Target, a KH domain-containing protein from a Candidatus Bathyarchaeota archaeon: MERVVNVVREVAYAIVGPNKVKVEHSEGNQTLLITLRAVDRKSAGLLIGKNGRIISAIRVIAQVVGQSVNRTMKVVVEVFTEGNRA

Starting antibody Fv: VH: EVQLEESGGGLVTPGGSLRLSCAASGYTISDYDSSWVRQTPEKRLEWVAFIMLDGSVKSYPDTVKGRFTISRDDAKNTLYLQMSSLQSEDTAMYYCTRMTFGLPDYWGRGTTLTVSS VL: QAVVTQESALTTSPGETVTLTCRSSTGADLGDYIINWVQEKPDHLFTGLIGATDFRLAGVPVRFSGSLIGGKAALTITGAQTEDEAIYFCALWKDYTYVFGGGTKLTVL

Backbone model:
Amino acid sequence: MERVVNVVREVAYAIVGPNKVKVEHSEGNQTLLITLRAVDRKSAGLLIGKNGRIISAIRVIAQVVGQSVNRTMKVVVEVFTEGNRA
Amino acid sequence: EVQLEESGGGLVTPGGSLRLSCAASGYTISDYDSSWVRQTPEKRLEWVAFIMLDGSVKSYPDTVKGRFTISRDDAKNTLYLQMSSLQSEDTAMYYCTRMTFGLPDYWGRGTTLTVSS
Amino acid sequence: QAVVTQESALTTSPGETVTLTCRSSTGADLGDYIINWVQEKPDHLFTGLIGATDFRLAGVPVRFSGSLIGGKAALTITGAQTEDEAIYFCALWKDYTYVFGGGTKLTVL
């Protein structure tokens, strides 16, 4: 579990910077939910990428790393905004 | 308290157009992904539109692609579904939903569209 | 595109454990999808219950649990209550597309 979250965190930090995203997770029996909570819409847009290409790549990497730890593990990664309510 | 309120449904003849609205309250609509889902008279659920929280991805099933457009007005905290070339098969109760991890977690009470001669 | 099959109807009694199933009509492994469960109560009241196979949303009673075993998804109600009488839909999410099952009408007598 920690390895997968750390990989996703480092990729997200590399894309937007550590000050621009909070990385949280929740665990089920065979499922790991990772939340990328961007501080604003610009940072969310960078994490998503054009036509969702960046977030799709993050999901592929996360799933591969998760299955190396537990073959039946399902990893779900979603982008949210922190509600920079301005 | 999260609430979603659909409006704009009605009776339309085949080939007609209509725009549905969904007013969100209790949360900021651009902080979450959103979708439109319909329930047919046969009680089947069908997804009809998706929009990512930043608007960069919109998707539709083949049955409505080219005829339906999802959009959002963030200043009004409102989701829209523009429908054109309506057919009898589009008759349904239409719901807007908020999405969390691909799950429509909060739903409105729906607005009815009837396409009939 | 996946076709999803659920039981059309199930009957249980208060206090009993009941399991609703969700499977591909072609036999495909549902583990490739994000699997969700939605409840419909009378007067078109829809709410999300379970996301990503087994994650119970906030406010959902602990008697509801989800699982994926052998490529098939299940919703289990442990100790069913009369207010659990509803229609339950499974839903598959992948690549920004959604497919709903036909729904299972659960009767609690």

The site on the target spans strands carrying L33, K74, V76, E78, F80 and T81, a turn around G28 to Q30, and helices carrying R41, I48, S56 and R59. Residues are numbered sequentially along each chain, not by an antibody scheme. All structures and binding effects here are computed, not measured. Each variant is compared with the reference, the best design so far, and its substitutions carry forward only if it becomes the new reference.

Thinking about heavy-chain F101→M with light-chain I34→V. Worth it?

Probably not; binding is predicted to fall. In the starting design, F101 in CDR-H3 rests on target L33, E78 and F80, and I34 in CDR-L1 meets target V76. The variant has no reliable pose. A flexible side chain in place of a ring, and a shorter one beside V76, may cover these strands less well.

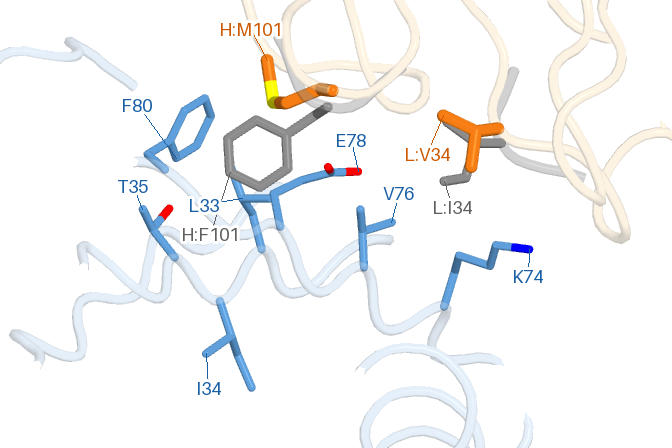
Heavy-chain F101→M and light-chain I34→V near target L33, V76, E78 and F80, with old side chains gray, new ones orange and target residues blue. In every panel, a dashed line is a polar contact in that particular model; a bond that most other predictions lack is treated as absent in the text.

Does heavy-chain F101→Y with light-chain F55→I raise binding?

It does in the prediction, and this variant becomes the reference. Y101 keeps a ring against target L33 and F80, though no longer E78. In CDR-L2, F55 spreads over target S26 to G28, T31 and L33, whereas I55 touches just E27. New hydrogen bonds join light-chain D54 to target T31 and the Q30 backbone, and the heavy-chain D31 backbone to that of target T81. The smaller residue may let CDR-L2 settle closer, but neither substitution is tested alone.

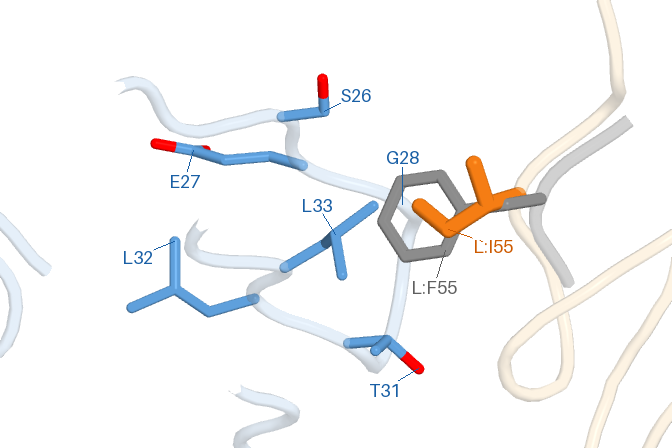
Light-chain F55→I beside target S26, E27, G28, T31 and L33.

Is heavy-chain L53→Q with light-chain D32→Y harmful or helpful to the complex?

Very harmful, by prediction. L53 in CDR-H2 lies against target I48 and V79, while D32 only grazes target K74. The variant cannot be placed with confidence. A polar amide probably suits that hydrophobic patch poorly, though the added tyrosine could also matter.

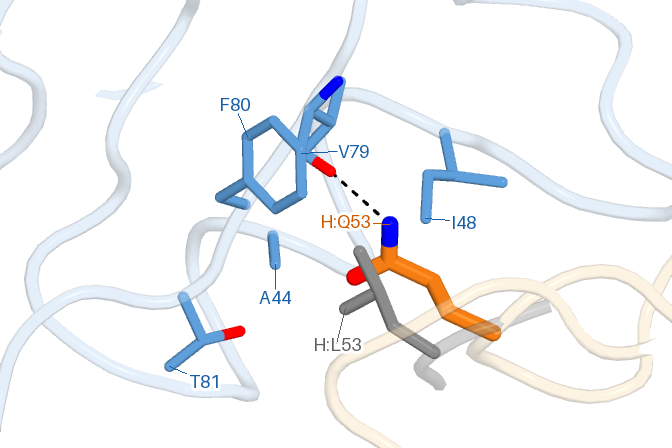
Heavy-chain L53→Q near target I48, V79 and F80.

Would heavy-chain L53→M with Y101→N be worth making?

Probably not; a large drop in binding is predicted, with no dependable pose. Methionine keeps hydrophobic character for target I48 and V79 but loses leucine's branching. Asparagine removes the ring that covers target L33 and F80, so both hydrophobic contacts may suffer.

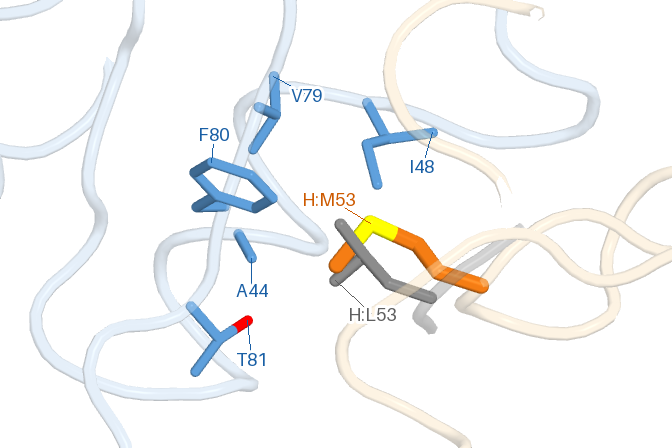
Heavy-chain L53→M near target A44, I48 and V79.

Do heavy-chain D31→Y, D54→E and M99→W raise binding?

They don't; predicted binding falls. In the reference, D31 in CDR-H1 sits against target T81 and hydrogen-bonds to the backbones of T81 and G83. D54 leans on target I48, and M99 skims target F80. All three side chains grow, so crowding is plausible, but the variant's placement is too uncertain to show it.

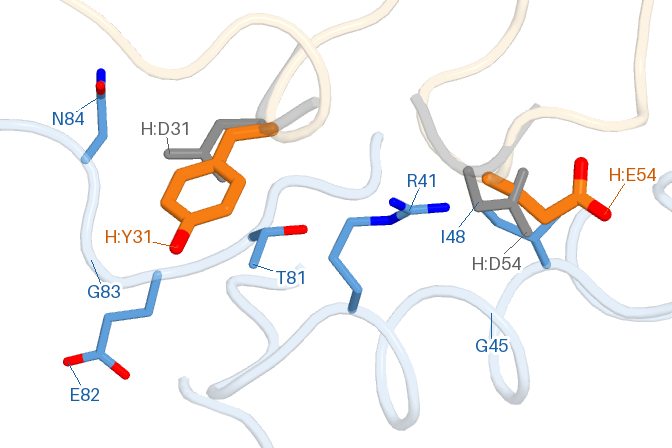
Heavy-chain D31→Y and D54→E near target R41, I48, T81 and G83.

Is heavy-chain D31→E with T100→Y harmful or helpful?

Strongly harmful in the model, which finds no settled pose. Glutamate keeps the charge of D31 but reaches farther, perhaps upsetting the close fit at target T81 and G83. T100 only brushes target F80, and there may be no room there for a ring.

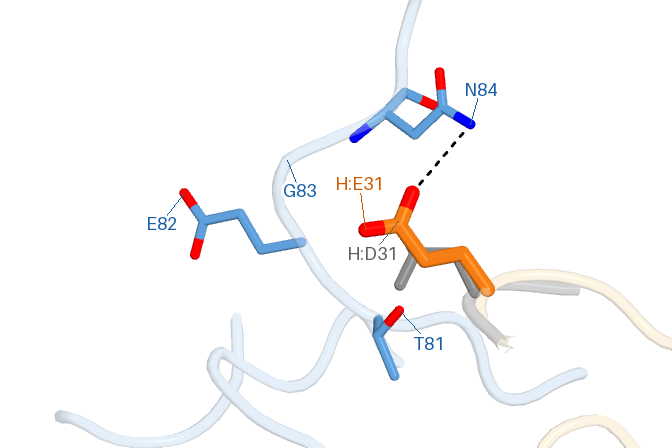
Heavy-chain D31→E beside target T81, E82 and G83.

How about heavy-chain M52→F and L53→F with light-chain T53→N?

Probably not worth it; binding is predicted to fall steeply. M52 and L53 both lie on target I48, and light-chain T53 lightly meets target Q30 and T31. No trustworthy pose emerges. Two adjacent rings may be too bulky for the helix surface, even though they are hydrophobic.

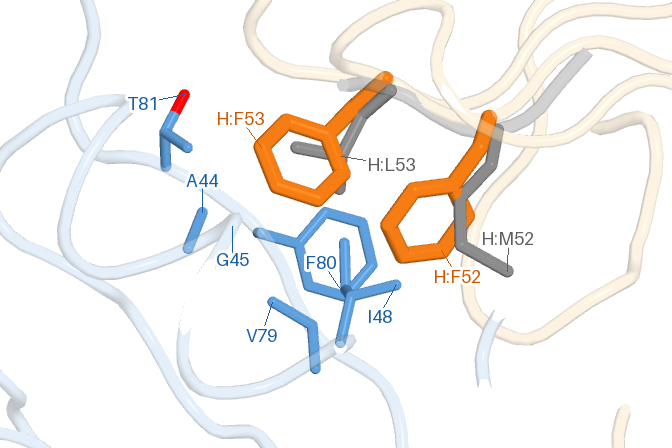
Heavy-chain M52→F and L53→F, laid onto the reference pose, near target I48, V79 and F80.

Does heavy-chain D54→F with light-chain G31→D and I34→W raise binding?

It doesn't; predicted binding is far lower, and the pose is unresolved. Large rings replace D54 against target I48 and I34 against target V76, where they may not fit. G31 bonds to target K74 through its backbone, which aspartate could in principle still do.

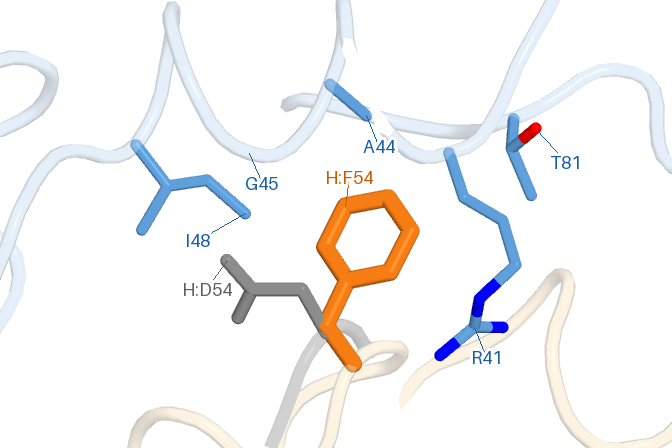
Heavy-chain D54→F near target R41, G45 and I48.

Is heavy-chain L53→V with light-chain I55→L harmful or helpful?

Harmful, according to the prediction. L53 touches target I48 and V79, and I55 touches target E27. Both substitutions are conservative, yet the variant lacks a convincing pose. Valine may fall short of the patch, and leucine's different branching may matter too.

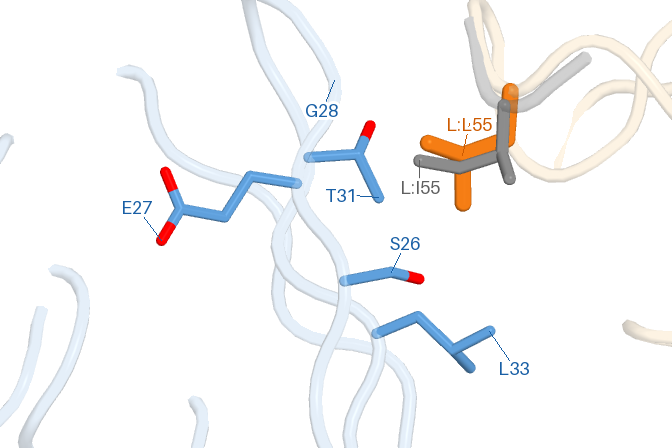
Light-chain I55→L beside target S26, E27 and L33.

Thinking about heavy-chain D54→Y and Y101→I with light-chain Y33→S. Worth it?

Probably not; much weaker binding is expected. The variant adds bulk at target I48, removes the ring over target L33 and F80, and shrinks a residue whose backbone bonds to target K74. Without a firm pose, these effects cannot be separated.

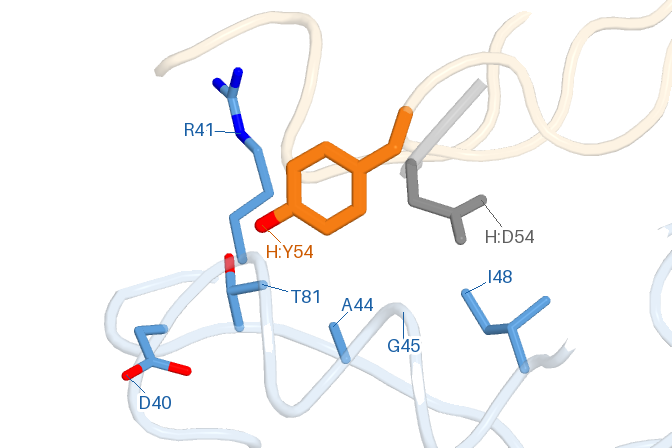
Heavy-chain D54→Y near target R41, A44 and I48.

Does heavy-chain D31→E with light-chain D54→E raise binding?

No; the prediction drops sharply, leaving no credible pose. Light-chain D54 nestles against target G28 and hydrogen-bonds to T31 and the N29 and Q30 backbones, while heavy-chain D31 holds target T81 and G83. Both charges are preserved, which suggests that side-chain length matters at one or both positions.

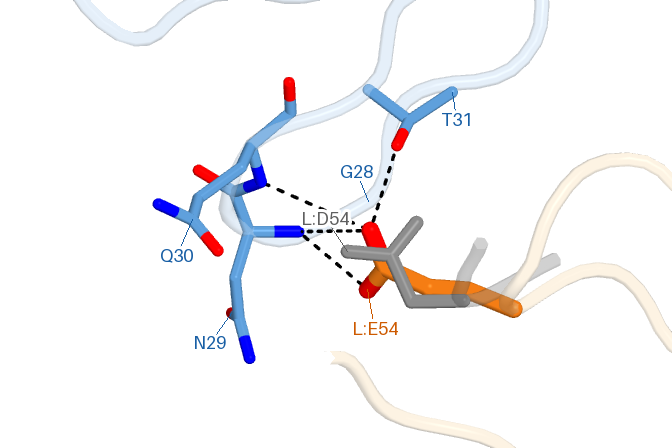
Light-chain D54→E beside target G28, N29, Q30 and T31.

Is heavy-chain L53→R with light-chain Y33→E harmful or helpful?

A large harm is predicted, and the model cannot settle on a placement. Arginine brings a charge to hydrophobic target I48 and V79, probably at a cost. Glutamate might seem to suit target K74, but the reference bond there uses the Y33 backbone and needs no charge.

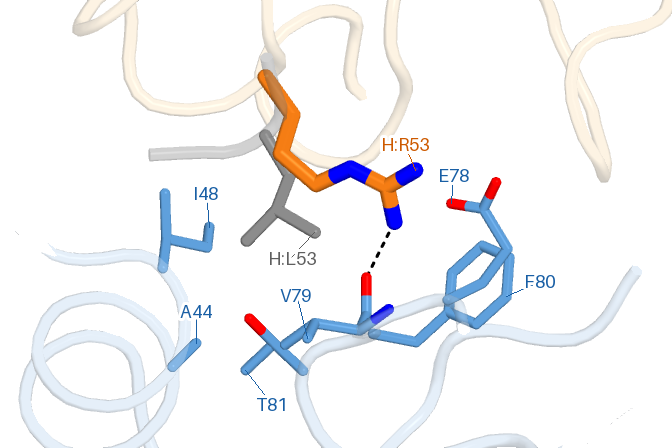
Heavy-chain L53→R near target I48, E78 and V79.

Is it worth trying heavy-chain D31→N with light-chain D32→N and D54→I?

Probably not; computed binding falls a long way, with the pose in doubt. Three negative charges go, from beside target T81, K74 and the G28 turn. Isoleucine's side chain also cannot hydrogen-bond to that turn as aspartate does, a likely contributor.

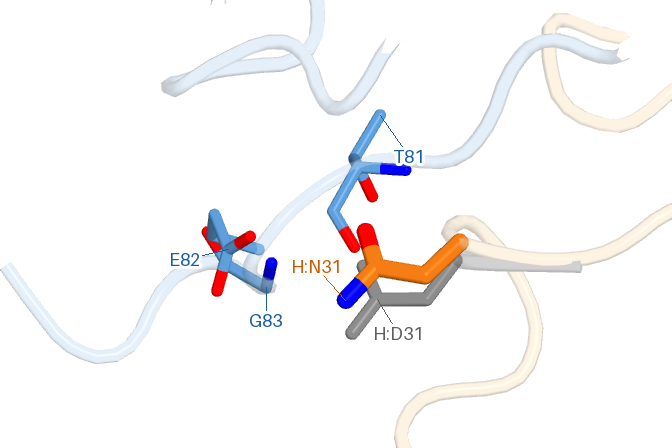
Heavy-chain D31→N, laid onto the reference pose, beside target T81, E82 and G83.

Do heavy-chain Y101→F and P104→R with light-chain A28→V raise binding?

They do, by a large predicted margin, and this variant becomes the reference. Where Y101 covers target L33 and F80, F101 covers L33, V76 and E78, and its backbone bonds to E78. Heavy-chain L103 now meets target F80, light-chain I55 reaches target S26, and light-chain Y96 bonds to target S56. Heavy-chain D33 is no longer close to the like charge of target E78, though heavy-chain L53 loses target V79.

Neither position 104 nor 28 touches the target steadily, before or after. Removing proline may let CDR-H3 reshape, but no single substitution can be credited.

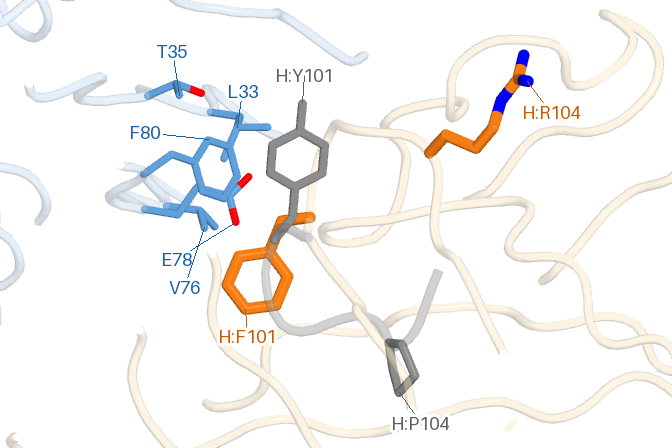
Heavy-chain Y101→F and P104→R with target L33, V76, E78 and F80.

Is heavy-chain G102→K and L103→E with light-chain G31→D harmful or helpful?

Neither; it is predicted to be roughly neutral, so the reference stays. K102 trades glycine's backbone bond to target E78 for contact with target S26 and L33. E103 remains on target F80 and adds a salt bridge to target R37. Light-chain D31 keeps the backbone bond to target K74. Elsewhere the light chain gains a bond to target R59 but loses contacts at S26, Q30 and T31, so gains and losses may cancel.

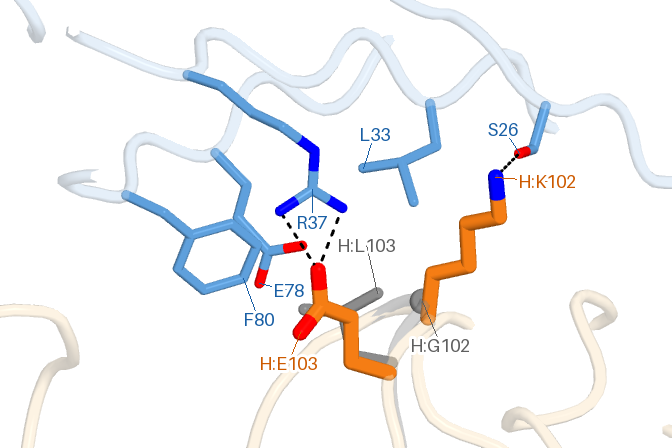
Heavy-chain G102→K and L103→E near target S26, L33, R37, E78 and F80.

Would heavy-chain D31→N with L103→I be worthwhile?

Probably not; a major loss of binding is predicted, and no clear pose remains. D31 sits against target T81, and L103 against target F80. Since position 103 accepts glutamate in the previous variant, suspicion leans toward the loss of aspartate, although isoleucine's branching near the backbone could also disturb CDR-H3.

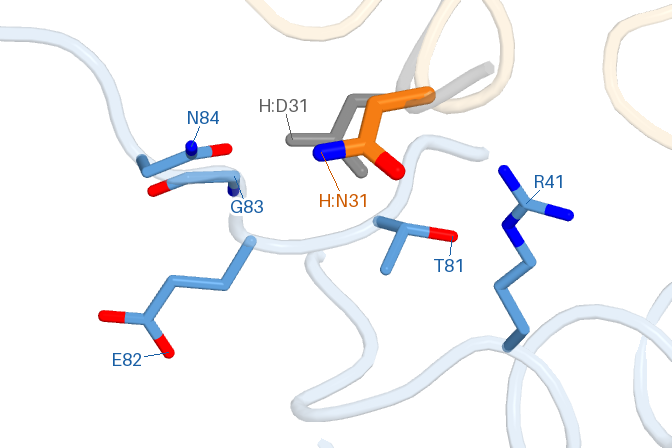
Heavy-chain D31→N near target R41, T81 and G83.

Does heavy-chain S30→G with light-chain G31→E raise binding?

It doesn't; predicted binding is about flat, and the reference is unchanged. G30 bonds to target R41 through its backbone, replacing the bond from serine, and E31 keeps the backbone bond to target K74. Heavy-chain D31 gains a salt bridge to target R41, while light-chain Y96 loses its bond to target S56. Backbone contacts may explain the tolerance at both positions.

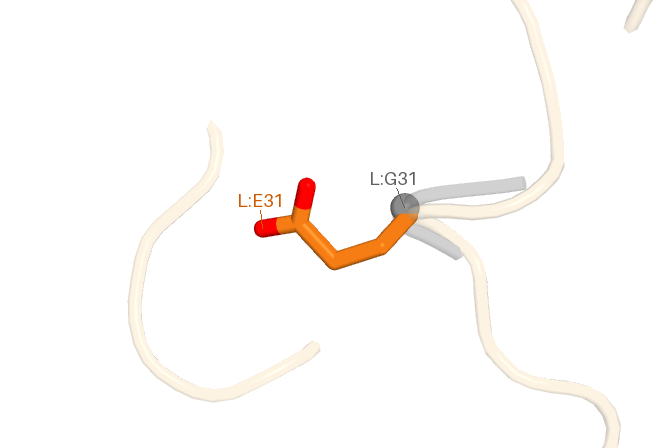
Light-chain G31→E, with no target residue close enough to be drawn.

Is heavy-chain D54→E with T100→V harmful or helpful?

Harmful, the model predicts. E54 still lies on target I48, but V100 only grazes target E78 and F80, where threonine sits firmly on F80. Heavy-chain F101 loses its backbone bond to target E78, heavy-chain D33 again approaches that like charge, and light-chain Y96 loses its bond to target S56. A small shift of CDR-H3 could account for much of this.

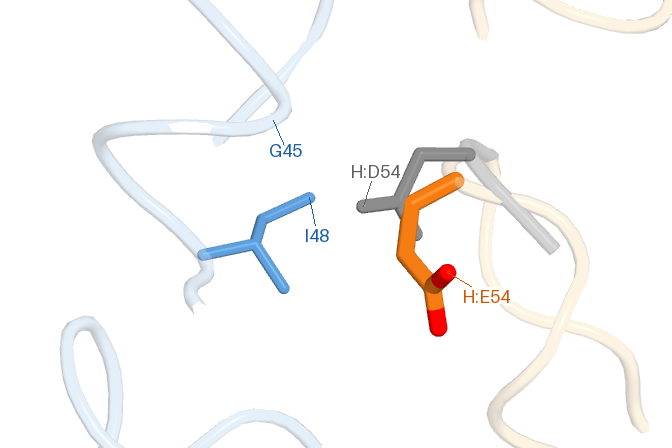
Heavy-chain D54→E beside target G45 and I48.

The best design overall carries light-chain F55→I and A28→V and heavy-chain P104→R, with heavy-chain position 101 back at phenylalanine. It has a confidently modelled interface and is predicted to bind far better than the start.

Final sequence: VH: EVQLEESGGGLVTPGGSLRLSCAASGYTISDYDSSWVRQTPEKRLEWVAFIMLDGSVKSYPDTVKGRFTISRDDAKNTLYLQMSSLQSEDTAMYYCTRMTFGLRDYWGRGTTLTVSS VL: QAVVTQESALTTSPGETVTLTCRSSTGVDLGDYIINWVQEKPDHLFTGLIGATDIRLAGVPVRFSGSLIGGKAALTITGAQTEDEAIYFCALWKDYTYVFGGGTKLTVL

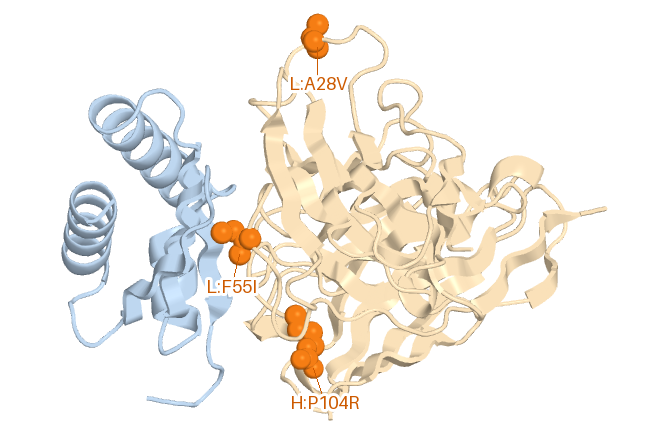
The final complex, with the target pale blue, the binder pale orange and side chains that differ from the start as orange spheres.

What does this target want from a binder?

On the strands, the predictions favor an aromatic ring at heavy-chain 101 over target L33, V76 and E78, with backbone bonds from heavy-chain 101 and 102 to E78. Heavy-chain Y32, T100 and L103 gather around target F80, and light-chain I34 covers target V76. At target I48, they favor moderate bulk from heavy-chain M52, L53 and D54; every variant replacing leucine 53 or aspartate 54 fares worse.

At the edges, they favor short aspartates at heavy-chain 31 against target T81 and light-chain 54 against the G28 turn, with isoleucine beside the latter at 55. Heavy-chain framework D74 supplies a salt bridge to target R41. Heavy-chain 30, 102 and 103 and light-chain 31 appear more permissive.

The predictions argue against added rings at I48, polar or charged residues at heavy-chain 53, non-aromatic residues at 101, lengthening or neutralizing those aspartates, and bringing heavy-chain D33 close to target E78. Because substitutions always come in groups, each single-position preference remains an inference.